The starting design was a nanobody that sat with its CDR3 loop across a largely helical face of a LexA repressor DNA-binding domain-containing protein from Pseudomonas.

Target sequence: MQMQTKNELTPVQAETLAFIAEYRKKNGYSATVAEMAKAADVNGNAISGRITTMIKKGAITKTPGIARSIRPVLR

Starting nanobody: DVQLVESGGGLVQPGGSLRLSCAASGFTVNDYSMGWFRQAPGKEREFIGAIRRGSGSPYYAISERGRFTISRDNSKNTLYLQMNSLRPEDTAVYYCAARPRNIIFIRYPGFWDYWGQGTLVTVSS

Co-folded model of the target and the binder:
Amino acid sequence: MQMQTKNELTPVQAETLAFIAEYRKKNGYSATVAEMAKAADVNGNAISGRITTMIKKGAITKTPGIARSIRPVLR
Amino acid sequence: DVQLVESGGGLVQPGGSLRLSCAASGFTVNDYSMGWFRQAPGKEREFIGAIRRGSGSPYYAISERGRFTISRDNSKNTLYLQMNSLRPEDTAVYYCAARPRNIIFIRYPGFWDYWGQGTLVTVSS
């Protein structure tokens, strides 16, 4: 069981944040959910659910309806 | 310095077997996530399988399940790929890769930090 504070990421979420940031650095644009799912060898629902939770935790954001808009929250 | 050196490639007939080795230096193989990829001419690198850092359990791409086995020998600091029932479509350069962290995005080559030079496997009559 992973005990977490409201804003701490689980190890899986932390690796997903790293991927989101590294993909943007390498490519100059955000990864899609489909690209993340392929890279992690899971279906898109697993990634979408994780993205939703990470947004609620304040780690990432996206612009509804805009492709390739998933990105780290900068402070 | 982290180095990975693959060996064991060569020419093999269809239906044959090969065992590839990836000798590691500069780190202990159990401390890194390690994996195998391959690349046929004109194709993207294709993930085969991996062992996560500290794990004894390999993870495989679904398409490779049952023919390929990944293992790790900590005493020799070496990662292995046992390939059985080889087919002409298995002809490729085989690469060993490593990352000092947990690896979730396992099929994405850009998330792997270190690579060997590759060893050529040719499956042909």

Every structure and binding outcome here was computed, and none was measured. Residues are numbered sequentially along each chain, not by an antibody scheme, and all mutations were on the binder.

Binder F105 lay among target E15, T16, F19, M36, A39 and A40, while binder Y108 and F111 also leaned on target F19. The backbones of binder I106 and R107 hydrogen-bonded to that of target A39. Around them, binder R99 paired with target E22, and binder Y59 and R107 engaged target D41.

## Trial 1: positions 105 and 110

F105→L/G110→N replaced the central phenylalanine and a glycine that grazed target K26. Predicted affinity decreased relative to the starting design, which remained the current lead. The variant could not be placed reliably. Leucine may have underfilled the ring's pocket, but either mutation could have been responsible.

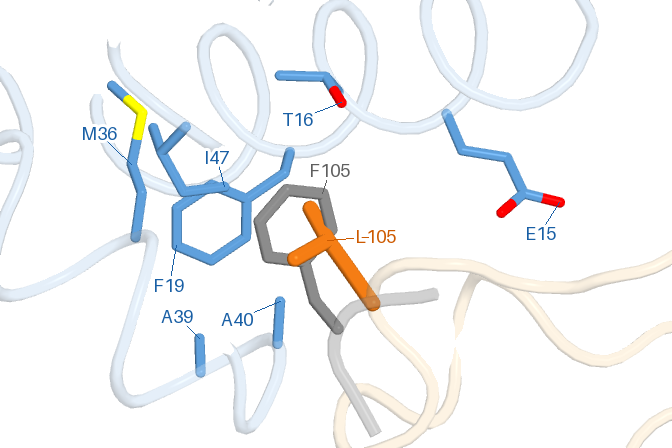
F105→L, with the old side chain gray, the new one orange, and target residues including T16, F19 and M36 blue. Throughout, dashed lines are the polar contacts of just the one model drawn; the text follows the consensus of the predictions, so the two can differ.

## Trial 2: positions 104 and 105

I104→V/F105→W shortened an isoleucine resting on target E15 and enlarged the central ring. The affinity prediction went down against the current lead, and the pair was dropped. No dependable binding mode emerged. An indole may be too broad for the pocket, although its effect was not separated from the valine's.

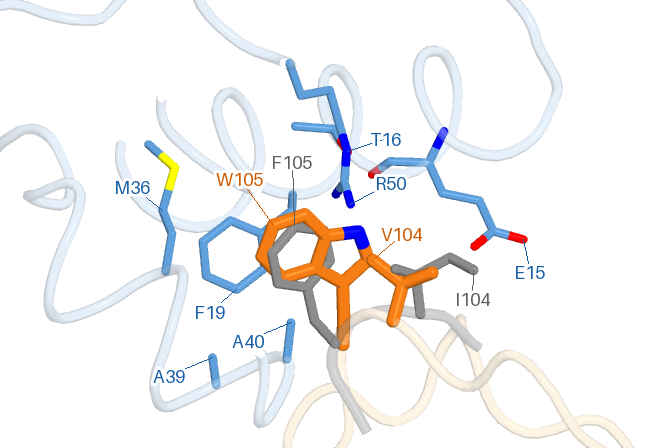
I104→V/F105→W beside target E15, F19, M36 and R50.

## Trial 3: position 99

R99→K changed the arginine that formed a salt bridge with target E22. Modelled affinity was roughly maintained, and the current lead stood. Lysine found no lasting partner, and binder Y108 lost its contact with target Y23. The bridge apparently contributed little, as is common for ion pairs that compete with water.

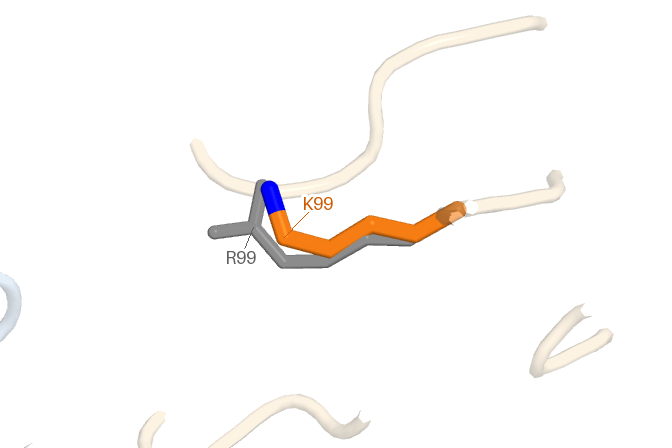
R99→K, with the old binder laid onto the new pose and no target residue near enough to draw.

## Trial 4: positions 107 and 108

R107→G/Y108→Q removed an arginine that touched target A39 and paired with D41, along with a ring lying against target F19, Y23 and A39. The calculations indicated that this disfavored complex formation compared with the current lead, which was kept. With no trustworthy pose, lost aromatic packing and a looser backbone were only plausible explanations.

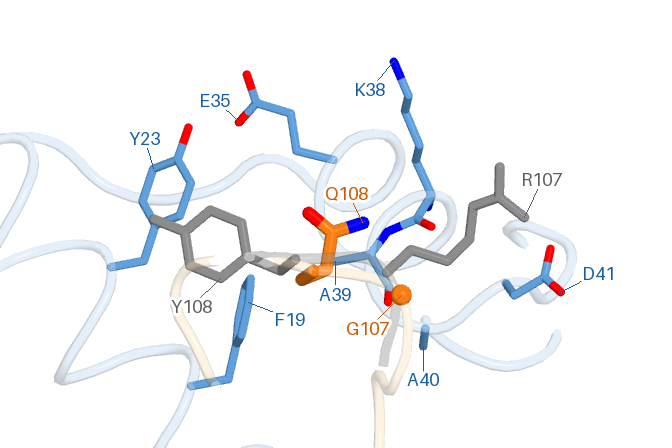
R107→G/Y108→Q laid onto the earlier design's pose, near target F19, Y23, A39 and D41.

## Trial 5: positions 101 and 108

R101→L/Y108→M changed an arginine with no regular target contact and the tyrosine on target F19, Y23 and A39. The computed outcome was negative for binding, so the current lead stayed. The variant's placement was uncertain. Flexible methionine may be a poor substitute for a flat ring, though removing the arginine could also have mattered.

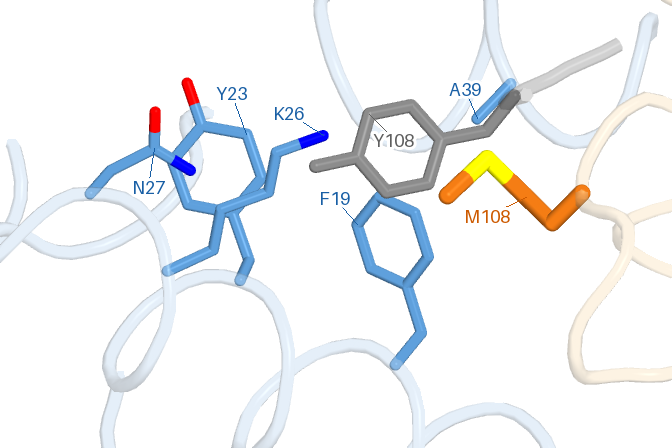
Y108→M beside target F19, Y23, K26 and A39.

## Trial 6: positions 105 and 107

F105→V/R107→S shrank both the central ring and the arginine paired with target D41. As a result, predicted affinity was lost relative to the current lead, and neither mutation was kept. No convincing complex was found. Valine probably could not reach as deeply as phenylalanine, and serine cannot form a salt bridge.

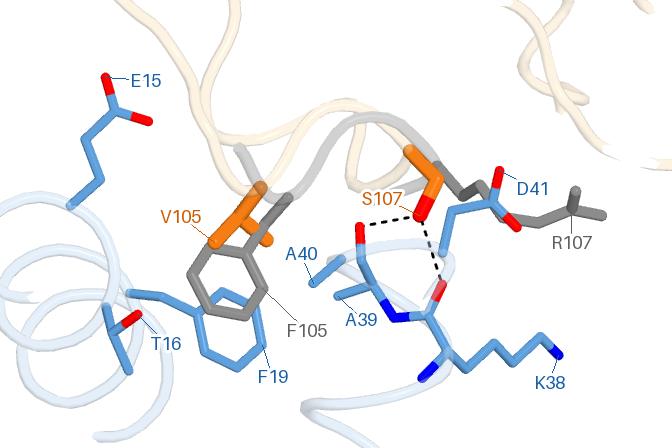
F105→V/R107→S near target F19, A39, A40 and D41.

## Trial 7: positions 33 and 106

S33→D/I106→L altered a CDR1 serine without a persistent target contact and an isoleucine whose backbone bonded to target A39. Expected affinity decreased relative to the current lead, which was retained. The pose was unresolved, and the earlier contacts did not explain the loss.

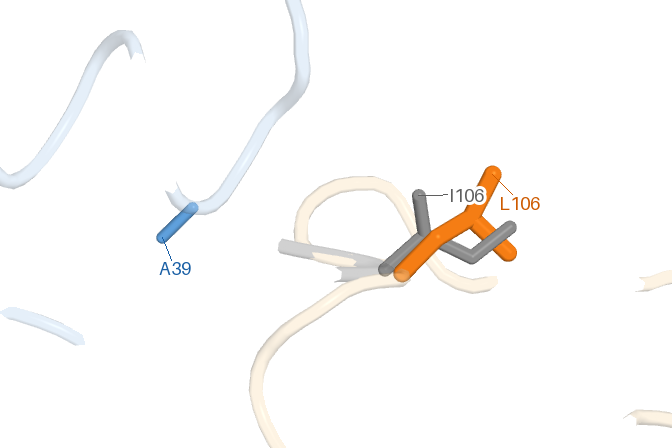
I106→L beside target A39.

## Trial 8: position 105

F105→L alone replaced the ring seated among target E15, T16, F19, M36, A39 and A40. The binding prediction came out below the current lead, so phenylalanine stayed. Again there was no reliable pose, but this time the cause was isolated to one residue. Hydrophobicity alone seemed insufficient, suggesting that the pocket needed a ring's reach and flat shape.

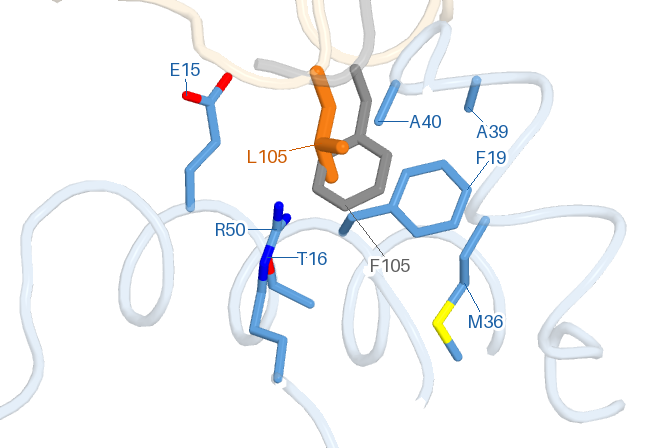
F105→L among target T16, F19, M36 and R50.

## Trial 9: positions 104 and 108

I104→V/Y108→W trimmed the residue on target E15 and enlarged the ring on target F19, Y23 and A39. Predicted affinity increased, and the variant became the current lead.

Binder V104 packed against target V12 and E15 and made a backbone hydrogen bond to E15, which also gained a salt bridge from binder R99. Binder W108 kept target F19 and Y23 and exchanged A39 for K26. The broader indole plausibly covered this stretch of helix better, including the lysine's aliphatic stem, but neither mutation could be credited alone.

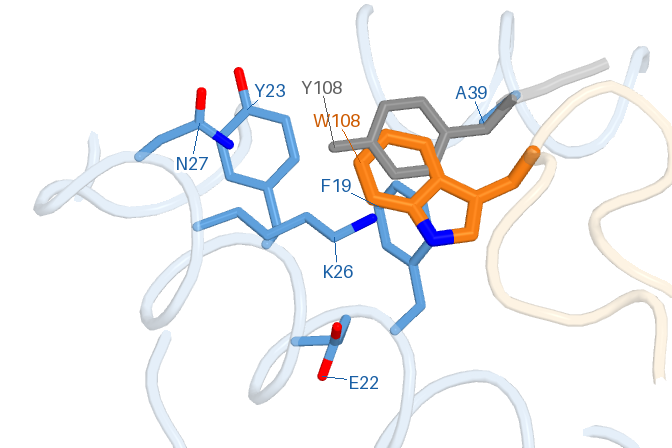
Y108→W against target F19, E22, Y23 and K26.

## Trial 10: positions 59 and 107

Y59→F/R107→N changed the CDR2 tyrosine that touched and hydrogen-bonded to target D41, and the arginine now contacting only target A39. In the calculations this disfavored complex formation, and the current lead was unchanged.

Binder F59 had no stable contact. Binder N107 kept the target A39 interactions and added a hydrogen bond to the backbone of target K38, but binder V104 and F105 lost their backbone bonds to target E15. The new bond apparently did not repay those losses.

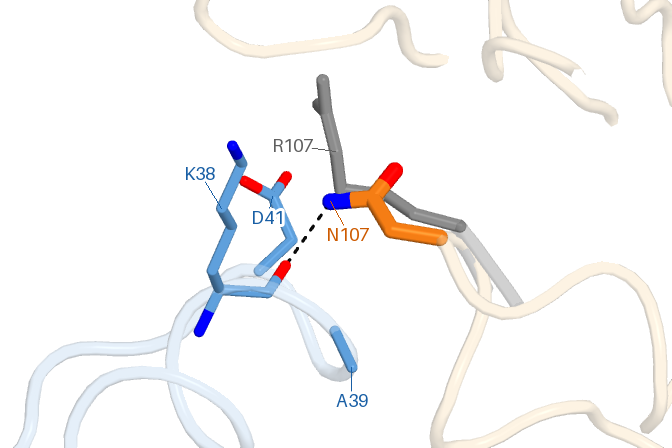
R107→N beside target K38, A39 and D41.

## Trial 11: position 103

I103→L moved the branch point of a side chain that only brushed target E15. Against the current lead, the computed result was negative for binding, and the mutation was discarded. Leucine touched the same glutamate just as lightly, while binder F111 lost its packing there. This suggested an indirect effect on loop shape.

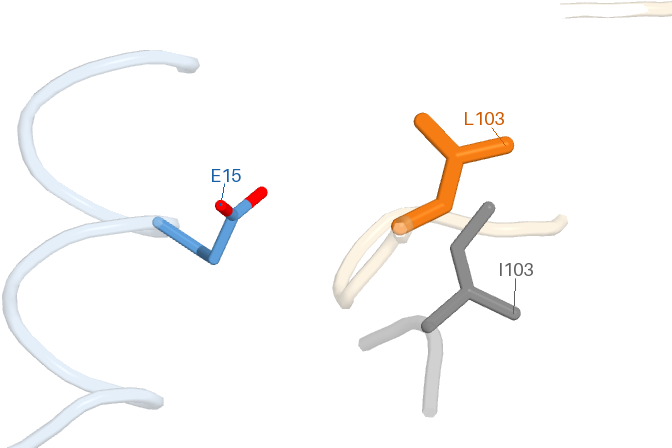
I103→L near target E15.

## Trial 12: position 103 again

I103→V shortened the same residue at the edge of target E15 while keeping its beta branch. This cost predicted affinity, so the current lead kept isoleucine. The variant had no well-defined pose. Both the size and the branching of isoleucine may have supported the loop, since its slight target contact explained neither result.

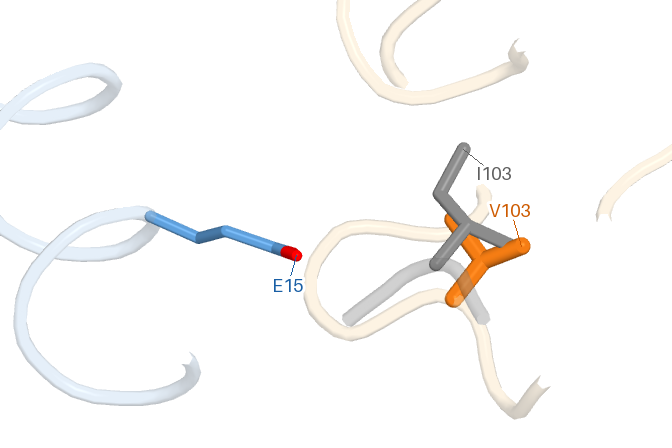
I103→V near target E15.

## Trial 13: positions 102 and 105

N102→H/F105→Y replaced an asparagine skimming target E15 and added a hydroxyl to the ring in the pocket by target T16, F19 and M36. Modelled affinity increased relative to the current lead, and both mutations were carried forward.

Binder Y105 retained the phenylalanine's contacts and added hydrogen bonds to target T16 and R50, while binder H102 remained peripheral. Tyrosine likely suited a hydrophobic pocket with polar partners within reach of its tip, though a contribution from histidine could not be excluded.

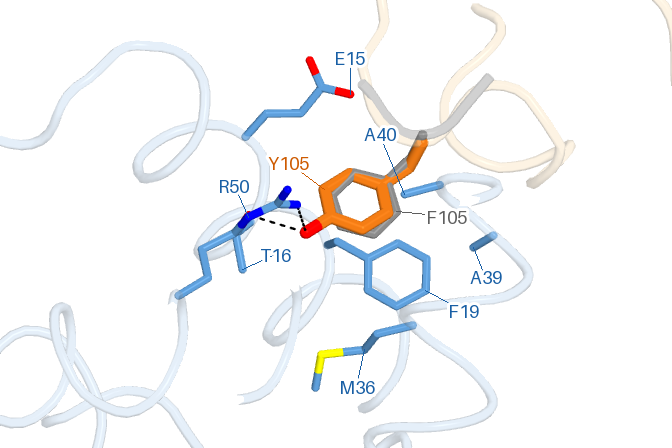
F105→Y among target T16, F19, M36 and R50.

## Trial 14: position 106

I106→F put a ring on a residue whose only target contact was its backbone bond to A39. The affinity prediction went sharply up, making this the current lead.

Binder F106 kept that bond and now lay against target A40 and D41. Binder R101 gained packing on target E15, while binder Y105 lost its backbone bond there. The gain belonged to this single mutation, probably because the ring covered surface that isoleucine had left unused.

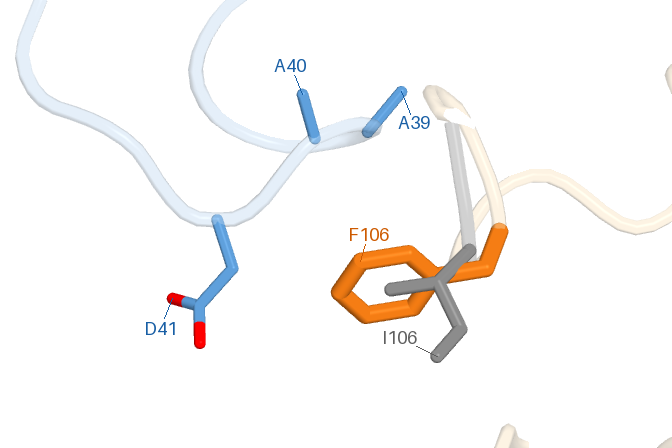
I106→F beside target A39, A40 and D41.

## Trial 15: position 110

G110→T added a side chain to the glycine whose backbone now hydrogen-bonded to target K26. With the current lead as reference, predicted affinity decreased greatly, and glycine stayed.

Threonine touched target E22, but the bond to K26 was gone. Binder W108 lost target E22 and binder R101 lost target E15, although binder Y105 regained its backbone bond to E15. A branched residue may have crowded the indole or resisted a backbone conformation that glycine adopts easily.

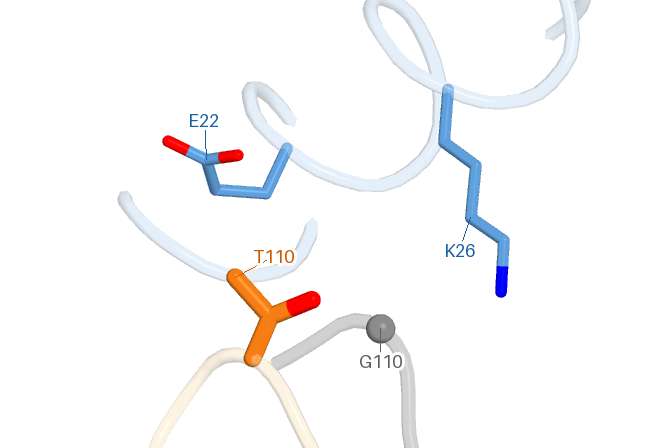
G110→T beside target E22 and K26.

## Trial 16: positions 105 and 108

Y105→F/W108→F removed the hydroxyl bonded to target T16 and R50 and shrank the ring spanning target F19, E22, Y23 and K26. The calculations indicated that this strongly disfavored complex formation, and the current lead stood.

Binder F105 kept its packing without those hydrogen bonds, and binder F108 reached only target F19. Binder V104 and G110 lost their backbone bonds to the target, though binder R101 gained a salt bridge with target E15. Weakening both aromatic sites together probably explained the size of the drop.

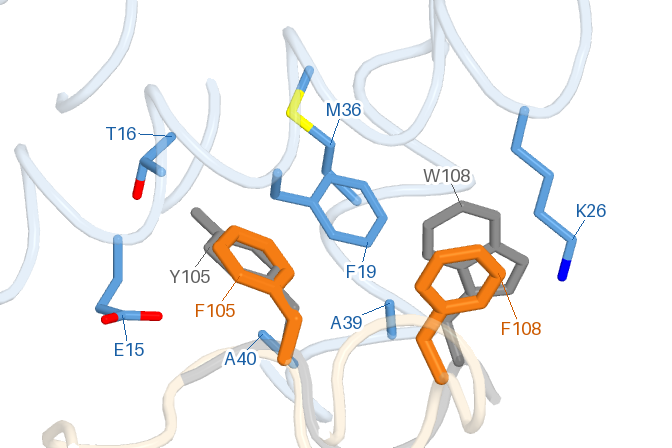
Y105→F/W108→F near target T16, F19, K26 and M36.

## Trial 17: positions 105 and 111

Y105→F/F111→L removed the same hydroxyl and replaced the ring resting on target E15, A18 and F19. The computed outcome was negative for binding versus the current lead, and the pair was set aside.

The bonds to target T16 and R50 disappeared again, and binder L111 exchanged target E15 for E22. At target E15, binder V104 again lost its backbone bond and binder R101 gained a salt bridge. The milder decline suggested that this change at 111 cost less than shrinking the indole at 108.

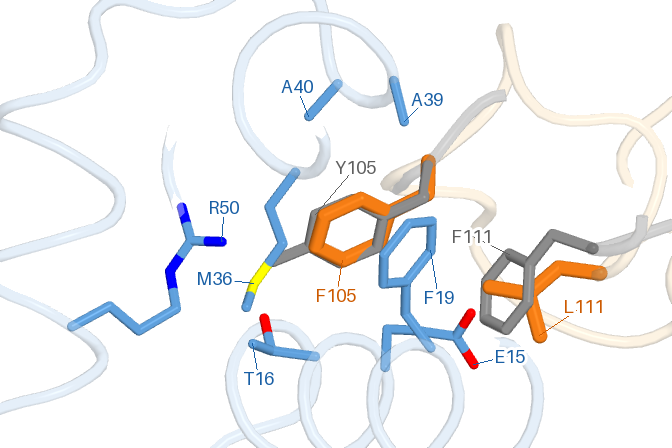
Y105→F/F111→L near target E15, T16, F19 and R50.

## Trial 18: positions 102 and 105

H102→D/Y105→V changed the histidine grazing target E15 and the tyrosine that filled the pocket and bonded to target T16 and R50. A great deal of predicted affinity was lost, and the current lead was kept. No credible pose remained. Valine presumably left the pocket largely empty, and aspartate may have been repelled by target E15.

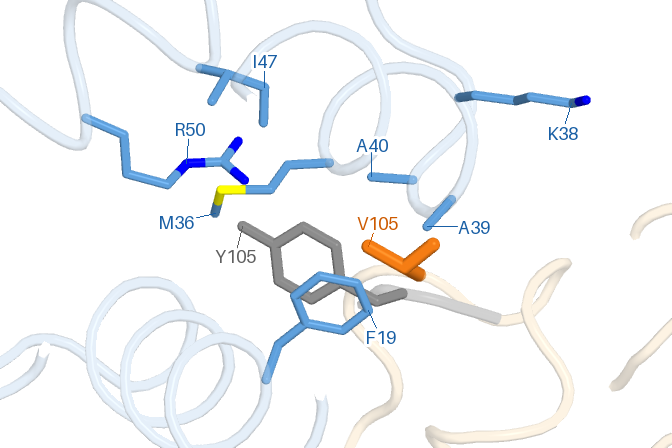
Y105→V laid onto the earlier design's pose, near target F19, M36, I47 and R50.

## The best design

The best design came from trial 14 and carried N102→H/I104→V/F105→Y/I106→F/Y108→W. It was predicted to bind far better than the start, with a confidently modelled interface.

Final nanobody: DVQLVESGGGLVQPGGSLRLSCAASGFTVNDYSMGWFRQAPGKEREFIGAIRRGSGSPYYAISERGRFTISRDNSKNTLYLQMNSLRPEDTAVYYCAARPRHIVYFRWPGFWDYWGQGTLVTVSS

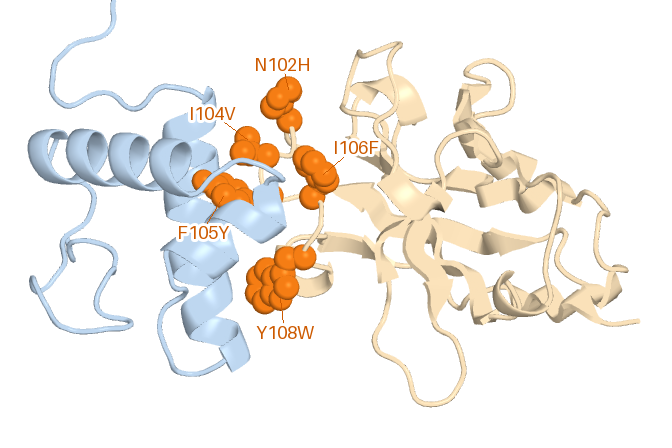
The whole final complex, with the target pale blue, the binder pale orange, and side chains that differ from the start as orange spheres.

## What this target wants

The predictions favored an aromatic CDR3 with each ring matched to its site. At binder 105 that meant tyrosine, packing by target F19 and M36 while bonding to T16 and R50. At 108 it meant tryptophan, spanning target F19 to K26, with binder F111 also on F19. Those preferences came largely from paired mutations, whereas phenylalanine at 106, over target A40 and D41, gave a large predicted gain by itself.

Around these rings, the favored design kept backbone bonds from binder 106 and 107 to target A39, a compact valine at 104 against target V12 and E15, isoleucine at 103 and glycine at 110. Lysine was tolerated at 99 in the starting design. The predictions went against variants with aliphatic residues or tryptophan at 105, smaller side chains at 108, replacements for R107, leucine or valine at 103, or threonine at 110.